# Pairing a minibinder with a strand of a DUF5616 protein

An exposed strand poses a double chemical problem. Its backbone needs hydrogen-bond partners in the correct register, while its side chains and the neighbouring loops present an uneven, largely nonpolar surface to be covered. Here the target was a DUF5616 domain-containing protein from Bacillota, and the binder had 64 residues.

Target sequence: MLPLEIAKNGCMHIDGFNLIITFEVALSGSPLILGNDGVIRDLAGLRGTYKPIDKTDIALQLIGNKLNQLEVPEVIFFLDAPVSNSGILKSKITNLEDTWKIPLNVELVSNPDSILSKMERVVTSDSIILDECKSWFNLSRKIIEENINNPWIISFKNMH

Starting binder: MLKKIIEALLKAIKDYGPDDPDWPERIKEGLEKNTDGVVEEAEVFQDKNNPKRVEIVIRLRKEQ

All structures and binding changes described here came from computational prediction rather than laboratory measurement.

Initially, the binder's second strand paired with the target's backbone from Ile153 to Met159. Its first helix lay against target Pro31, Leu43, Ile154 and Phe156, and its loops and second helix met target Asn150 and Trp152. Each step edited the best design so far and was compared with it.

## Step 1

As for proline 18 to serine, arginine 53 to leucine and glutamate 55 to alanine, the binder ended up with much poorer predicted binding. Loop residue Pro18 had rested on target Trp152. On the second strand, Arg53 had hydrogen-bonded to the backbone of target Pro151, which a leucine side chain cannot do, and Glu55 had touched target Lys157. No reliable pose emerged, and the starting design stayed.

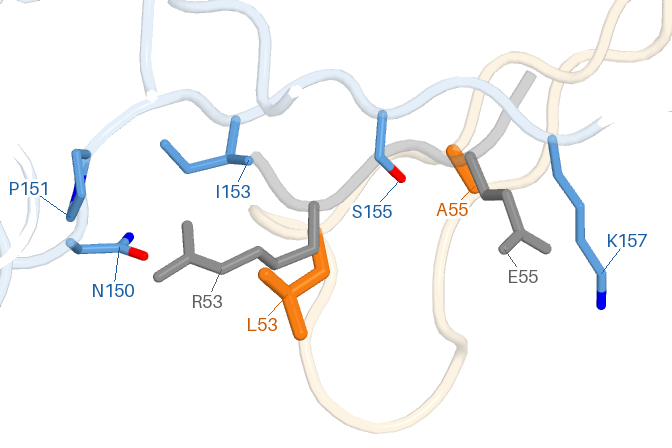
Arginine 53 to leucine and glutamate 55 to alanine, overlaid on the earlier pose near target Pro151, Ile153 and Lys157, with old side chains gray, new ones orange and target residues blue. Throughout, dashed lines are the polar contacts of just the one model drawn; the text counts only contacts that most of the models share.

## Step 2

Our model suggested that valine 54 to isoleucine, glutamate 55 to serine and arginine 59 to histidine greatly hindered recognition of the target. These second-strand residues had touched target Ile154, Lys157 and Met159, respectively. Isoleucine adds bulk and serine shortens reach, but the variant's placement was too uncertain to reveal the cause.

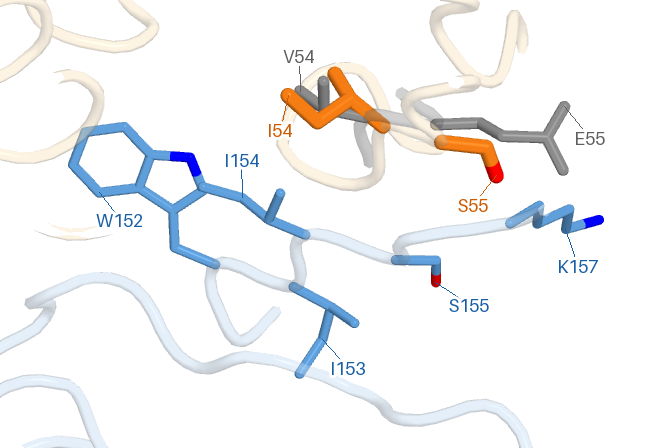
Valine 54 to isoleucine and glutamate 55 to serine, beside target Ile154, Ser155 and Lys157.

## Step 3

With asparagine 50 to serine, lysine 52 to glutamate and valine 54 to glutamate, binding was likely to be far poorer. In the binder's loop, Asn50 had hydrogen-bonded to target Asn150, and Lys52 had lain against target Trp152. No dependable arrangement was found. Placing a charge against nonpolar target Ile154, where Val54 had been, may have contributed.

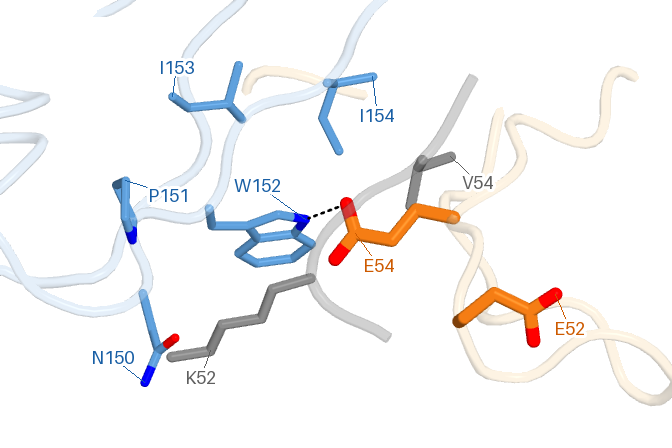
Valine 54 to glutamate and lysine 52 to glutamate, near target Trp152, Ile153 and Ile154.

## Step 4

Isoleucine 13 to lysine, arginine 53 to aspartate and isoleucine 56 to leucine in the binder were expected to lower affinity sharply. Helix residue Ile13 had covered target Pro31, and strand residue Ile56 had fitted against target Ile154 and Phe156. The edits charged the first site, reshaped the second and removed Arg53's hydrogen-bond donor. The model could not place this variant with confidence.

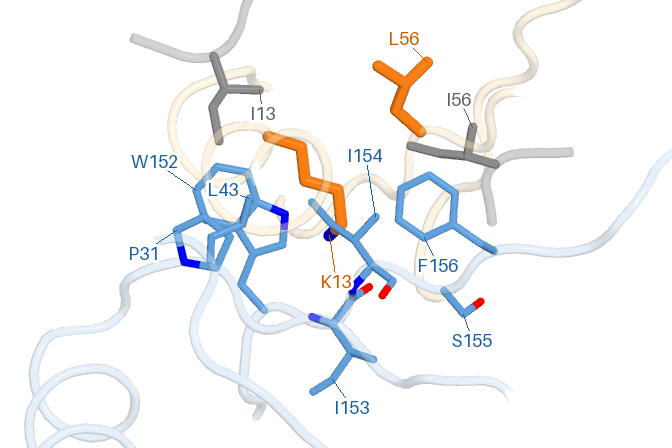
Isoleucine 56 to leucine and isoleucine 13 to lysine, superimposed on the earlier pose near target Pro31, Ile154 and Phe156.

## Step 5

In the variant with glycine 17 to valine, asparagine 50 to serine and lysine 52 to valine, predicted recognition was much poorer. Gly17 had only grazed target Trp152, but glycine permits loop conformations that valine resists. The other edits shortened side chains that had reached target Asn150 and Trp152. Without a trustworthy pose, these remained possible explanations only.

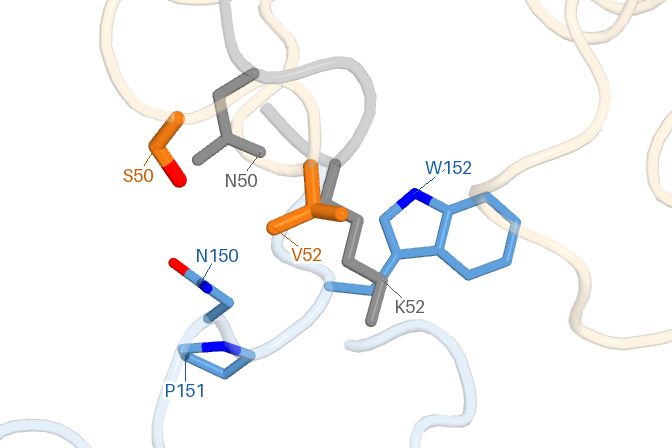
Lysine 52 to valine and asparagine 50 to serine, beside target Asn150, Pro151 and Trp152.

## Step 6

As for lysine 52 to asparagine, arginine 53 to phenylalanine and arginine 61 to lysine, the binder was predicted to bind worse. Loop residue Arg61 had made no lasting target contact, so suspicion fell on the shorter side chain facing target Trp152 and the ring replacing Arg53 at target Pro151 and Ile153. The binding geometry remained unresolved.

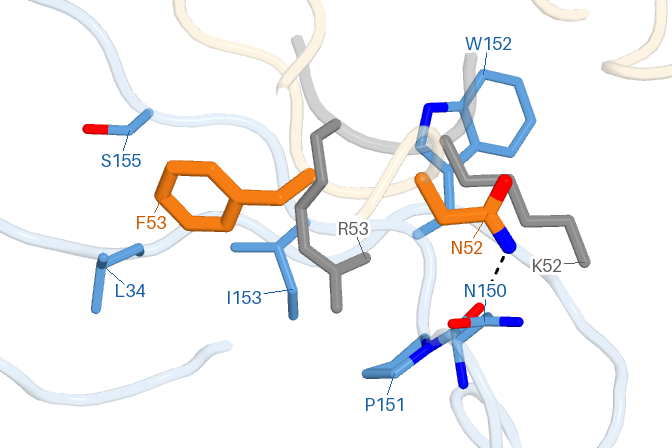
Lysine 52 to asparagine and arginine 53 to phenylalanine, near target Pro151, Trp152 and Ile153.

## Step 7

Our model suggested that proline 18 to glycine, glutamate 43 to arginine and asparagine 50 to alanine hindered recognition. On the first strand, Arg43 still touched target Met159 despite the charge reversal. However, Gly18 lost target Trp152, and Ala50 could not hydrogen-bond to target Asn150. Binder Trp23 and Arg53 also lost their contacts, suggesting that this end of the interface had loosened.

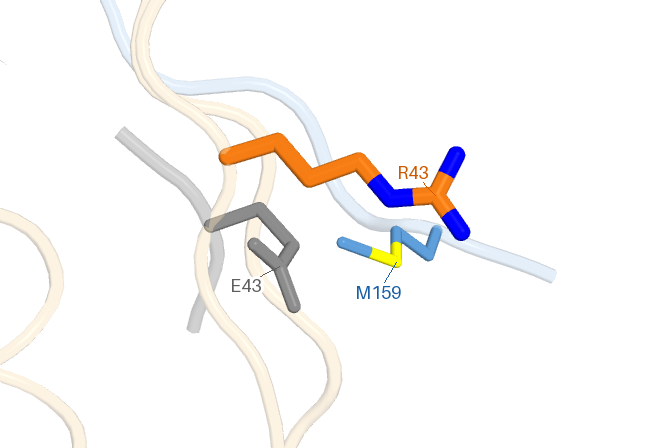
Glutamate 43 to arginine, next to target Met159.

## Step 8

With isoleucine 6 to alanine, valine 54 to lysine and valine 57 to glutamate, binding was likely to be far weaker. Helix residue Ile6 had leaned on target Leu43, Val54 on target Ile154, and strand residue Val57 on target Lys157 and Met159. No credible complex resulted. Shrinking one nonpolar side chain and charging the others plausibly weakened hydrophobic packing.

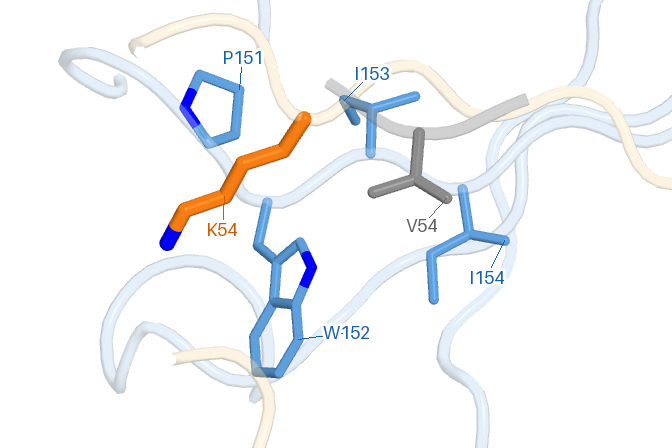
Valine 54 to lysine, placed on the earlier pose near target Trp152, Ile153 and Ile154.

## Step 9

Leucine 10 to isoleucine, asparagine 50 to aspartate and arginine 53 to tryptophan were expected to lower affinity greatly. The edits altered the branching of a helix residue against target Leu43, charged the partner of target Asn150 and put a bulky ring where Arg53 had met target Pro151. With no firm pose, their effects could not be separated.

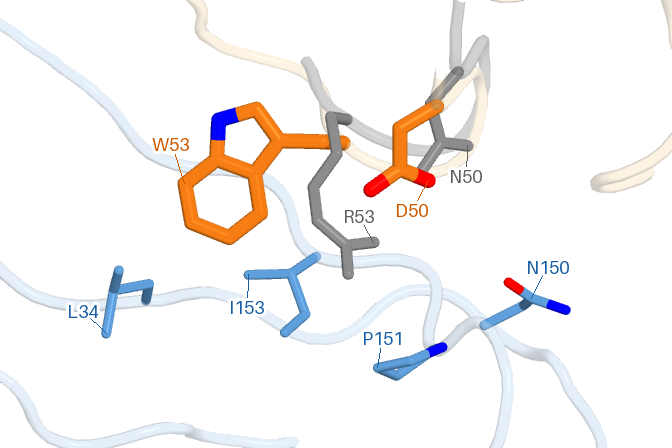
Arginine 53 to tryptophan and asparagine 50 to aspartate, near target Asn150, Pro151 and Ile153.

## Step 10

In the variant with lysine 3 to arginine, valine 54 to glutamate and isoleucine 56 to valine, modelled recognition was poorer. Helix position 3 stayed clear of the target, and the backbone pairing survived. Glu54 gained a hydrogen bond to target Trp152, but both it and the smaller Val56 lost contact with target Ile154. The new bond apparently did not repay the lost packing.

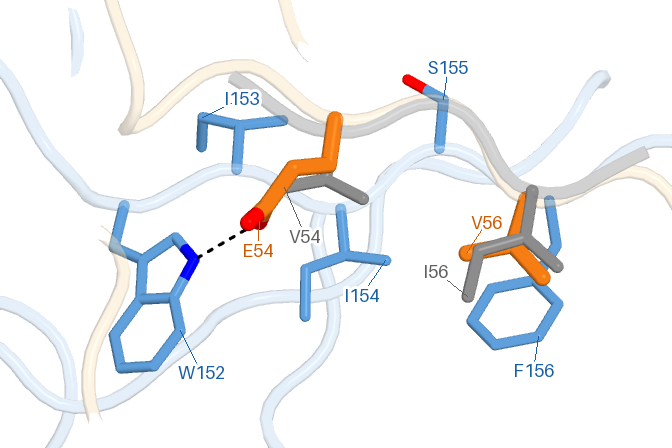
Isoleucine 56 to valine and valine 54 to glutamate, alongside target Trp152, Ile154 and Phe156.

## Step 11

As for tryptophan 23 to phenylalanine, lysine 52 to arginine and valine 57 to lysine, the binder was predicted to bind about as well as before. On the second helix, the smaller ring still reached target Trp152. Arg52 added a hydrogen bond to the backbone of target Asn150, while Lys57 kept target Met159 but lost target Lys157. Gains and losses may have balanced, and the edits were not kept.

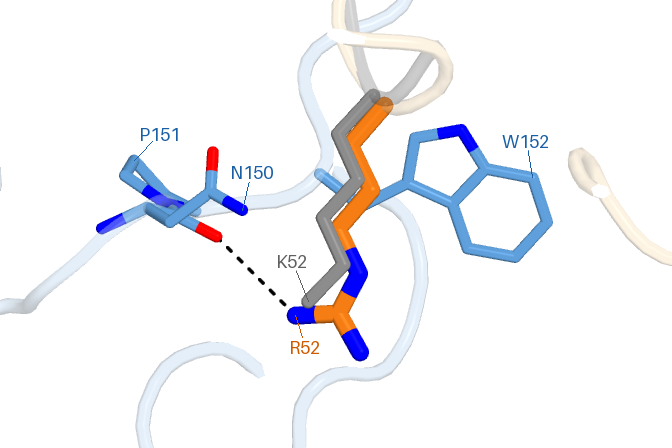
Lysine 52 to arginine, beside target Asn150, Pro151 and Trp152.

## Step 12

Our model suggested that isoleucine 6 to arginine, leucine 10 to valine and glycine 17 to histidine left recognition essentially unaffected. Arg6 merely brushed target Asp42, Leu43 and Gly45, whereas Val10 maintained contact with target Leu43. His17 lay away from the target, but binder Tyr16 now met target Trp152, perhaps compensating. The starting design remained the best design so far.

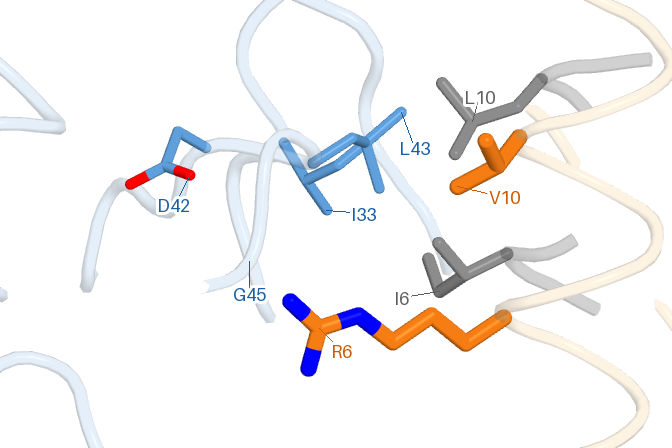
Isoleucine 6 to arginine and leucine 10 to valine, near target Asp42, Leu43 and Gly45.

## Step 13

With isoleucine 6 to leucine, lysine 52 to arginine and glutamate 55 to leucine, binding was likely to be better. Where Ile6 had touched only target Leu43, Leu6 also reached target Ile33, Leu46 and Phe156. Arg52 lay against target Asn150 as well as Trp152, and Leu55 traded target Lys157 for Ser155 and Phe156. Broader packing seemed to outweigh the loss of binder Arg53's hydrogen bond. All three edits were carried forward.

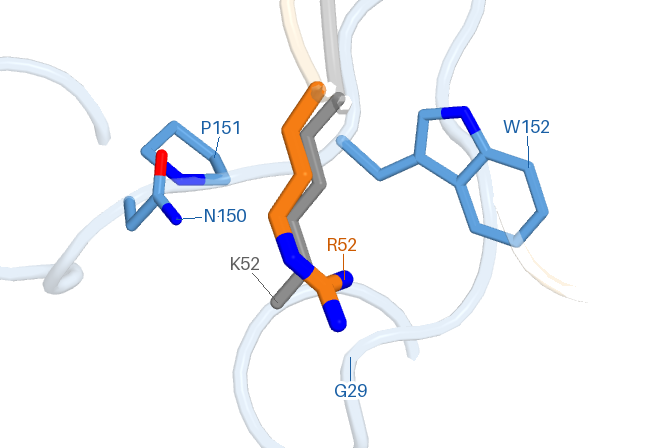
Lysine 52 to arginine, shown with target Gly29, Asn150 and Trp152.

## Step 14

Glutamate 7 to aspartate, leucine 10 to isoleucine and arginine 52 to tryptophan were expected to lower affinity considerably. On the first helix, Asp7 lost a faint contact with target Leu46, and Ile10 lost that residue too while retaining target Leu43. Trp52 kept target Trp152 but not Asn150. Distant contacts with target Lys157 and Met159 also disappeared, suggesting that the binder had shifted. The step 13 design stayed.

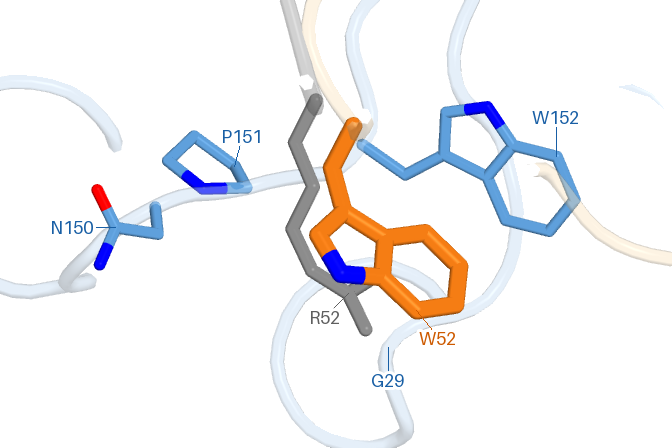
Arginine 52 to tryptophan, near target Gly29, Asn150 and Trp152.

## Step 15

In the variant with tryptophan 23 to phenylalanine, valine 57 to lysine and isoleucine 58 to leucine, predicted recognition was much better. Phe23 and Lys57 behaved as in step 11, and Leu58 preserved both the packing on target Phe156 and the backbone bonds to target Lys157 and Met159. These contacts did not explain the gain. Leucine's shape may have fitted better, but the background also differed from step 11, so its effect was not isolated. This became the best design so far.

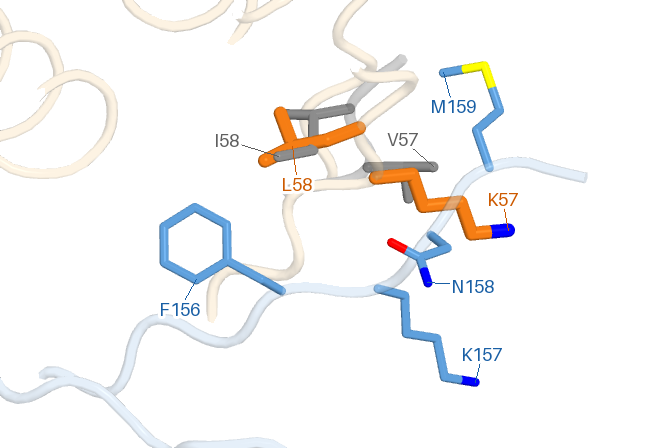
Isoleucine 58 to leucine and valine 57 to lysine, along target Phe156, Lys157 and Met159.

## Step 16

As for glutamate 41 to arginine, arginine 52 to lysine and leucine 55 to alanine, the binder ended up with weaker predicted binding. Lys52 kept the contacts arginine had made. First-strand Arg41, however, lost target Met159, and Ala55 only skimmed target Ser155, whereas leucine had covered both it and Lys157. Reduced coverage probably explained the decline, and the edits were dropped.

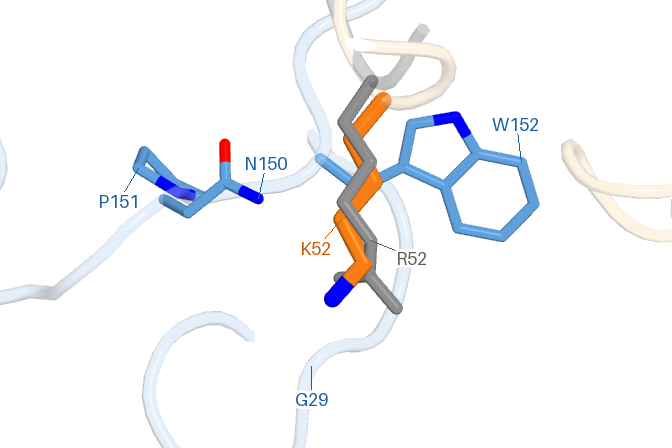
Arginine 52 to lysine, beside target Asn150, Pro151 and Trp152.

## Step 17

Our model suggested that isoleucine 5 to phenylalanine, leucine 9 to tyrosine and glutamate 43 to glutamine severely hindered recognition. Both helix positions lost target Phe156, although Tyr9 retained target Ile154 and hydrogen-bonded to target Trp152. Gln43 still met target Met159. The rigid rings probably fitted less well than the aliphatic side chains, and the variant was set aside.

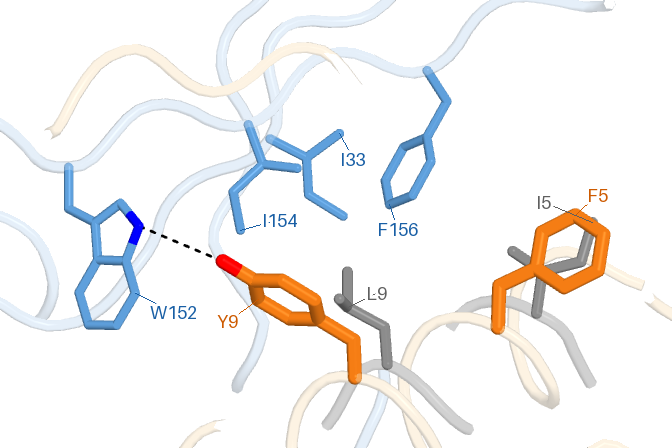
Leucine 9 to tyrosine and isoleucine 5 to phenylalanine, near target Trp152, Ile154 and Phe156.

## Step 18

With arginine 52 to glutamate, isoleucine 56 to serine and leucine 58 to glutamine, binding was likely to be much poorer. The edits reversed the charge beside target Trp152 and made polar the strand positions that had covered target Ile154 and Phe156. No convincing pose remained, plausibly because that hydrophobic cover was gone.

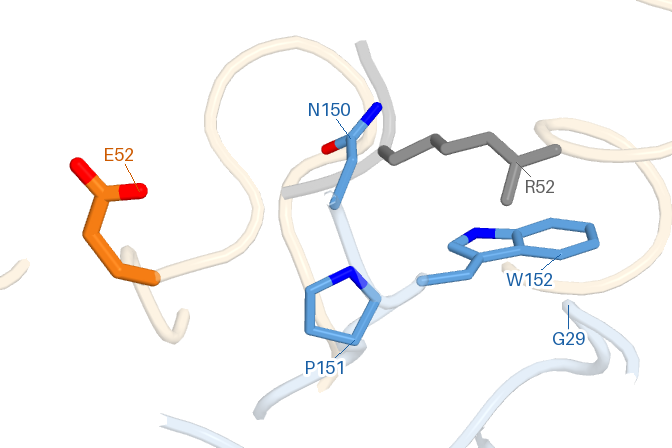
Arginine 52 to glutamate, overlaid on the earlier pose near target Asn150, Pro151 and Trp152.

## The resulting design

The step 15 design was the best overall, with a confidently modelled interface and far better predicted binding than the start. It carried Leu6, Phe23, Arg52, Leu55, Lys57 and Leu58.

Final binder: MLKKILEALLKAIKDYGPDDPDFPERIKEGLEKNTDGVVEEAEVFQDKNNPRRVLIKLRLRKEQ

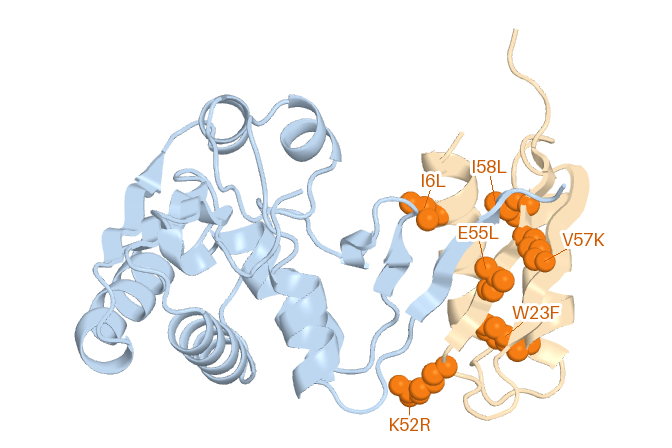
The final complex, with the target pale blue, the binder pale orange and side chains that differ from the start as orange spheres.

## What this target wants

The predictions favored backbone pairing through binder positions 52, 54, 56 and 58, supported by aliphatic packing. Binder Val54, Ile56 and Leu58, with Ile5 and Leu9 on the helix, covered target Ile154 and Phe156. Binder Leu6 and Leu10 extended that cover to target Leu43, and Ile13 to target Pro31.

Around target Trp152, the favored design offered Pro18, an aromatic ring at 23 and a long, basic side chain at 52, with Asn50 hydrogen-bonding to target Asn150. It also kept Arg53 against target Ile153, Leu55 across target Ser155 and Lys157, and long, charged side chains at 41, 43, 57 and 59 around target Met159.

The predictions argued against charge at binder position 54, smaller or polar residues at 56, a polar residue at 58, rings at 5 and 9, and short side chains at 52 and 55. New hydrogen bonds to target Trp152 did not rescue variants that lost nonpolar packing. Because edits always came in groups, these preferences remained inferences about individual positions.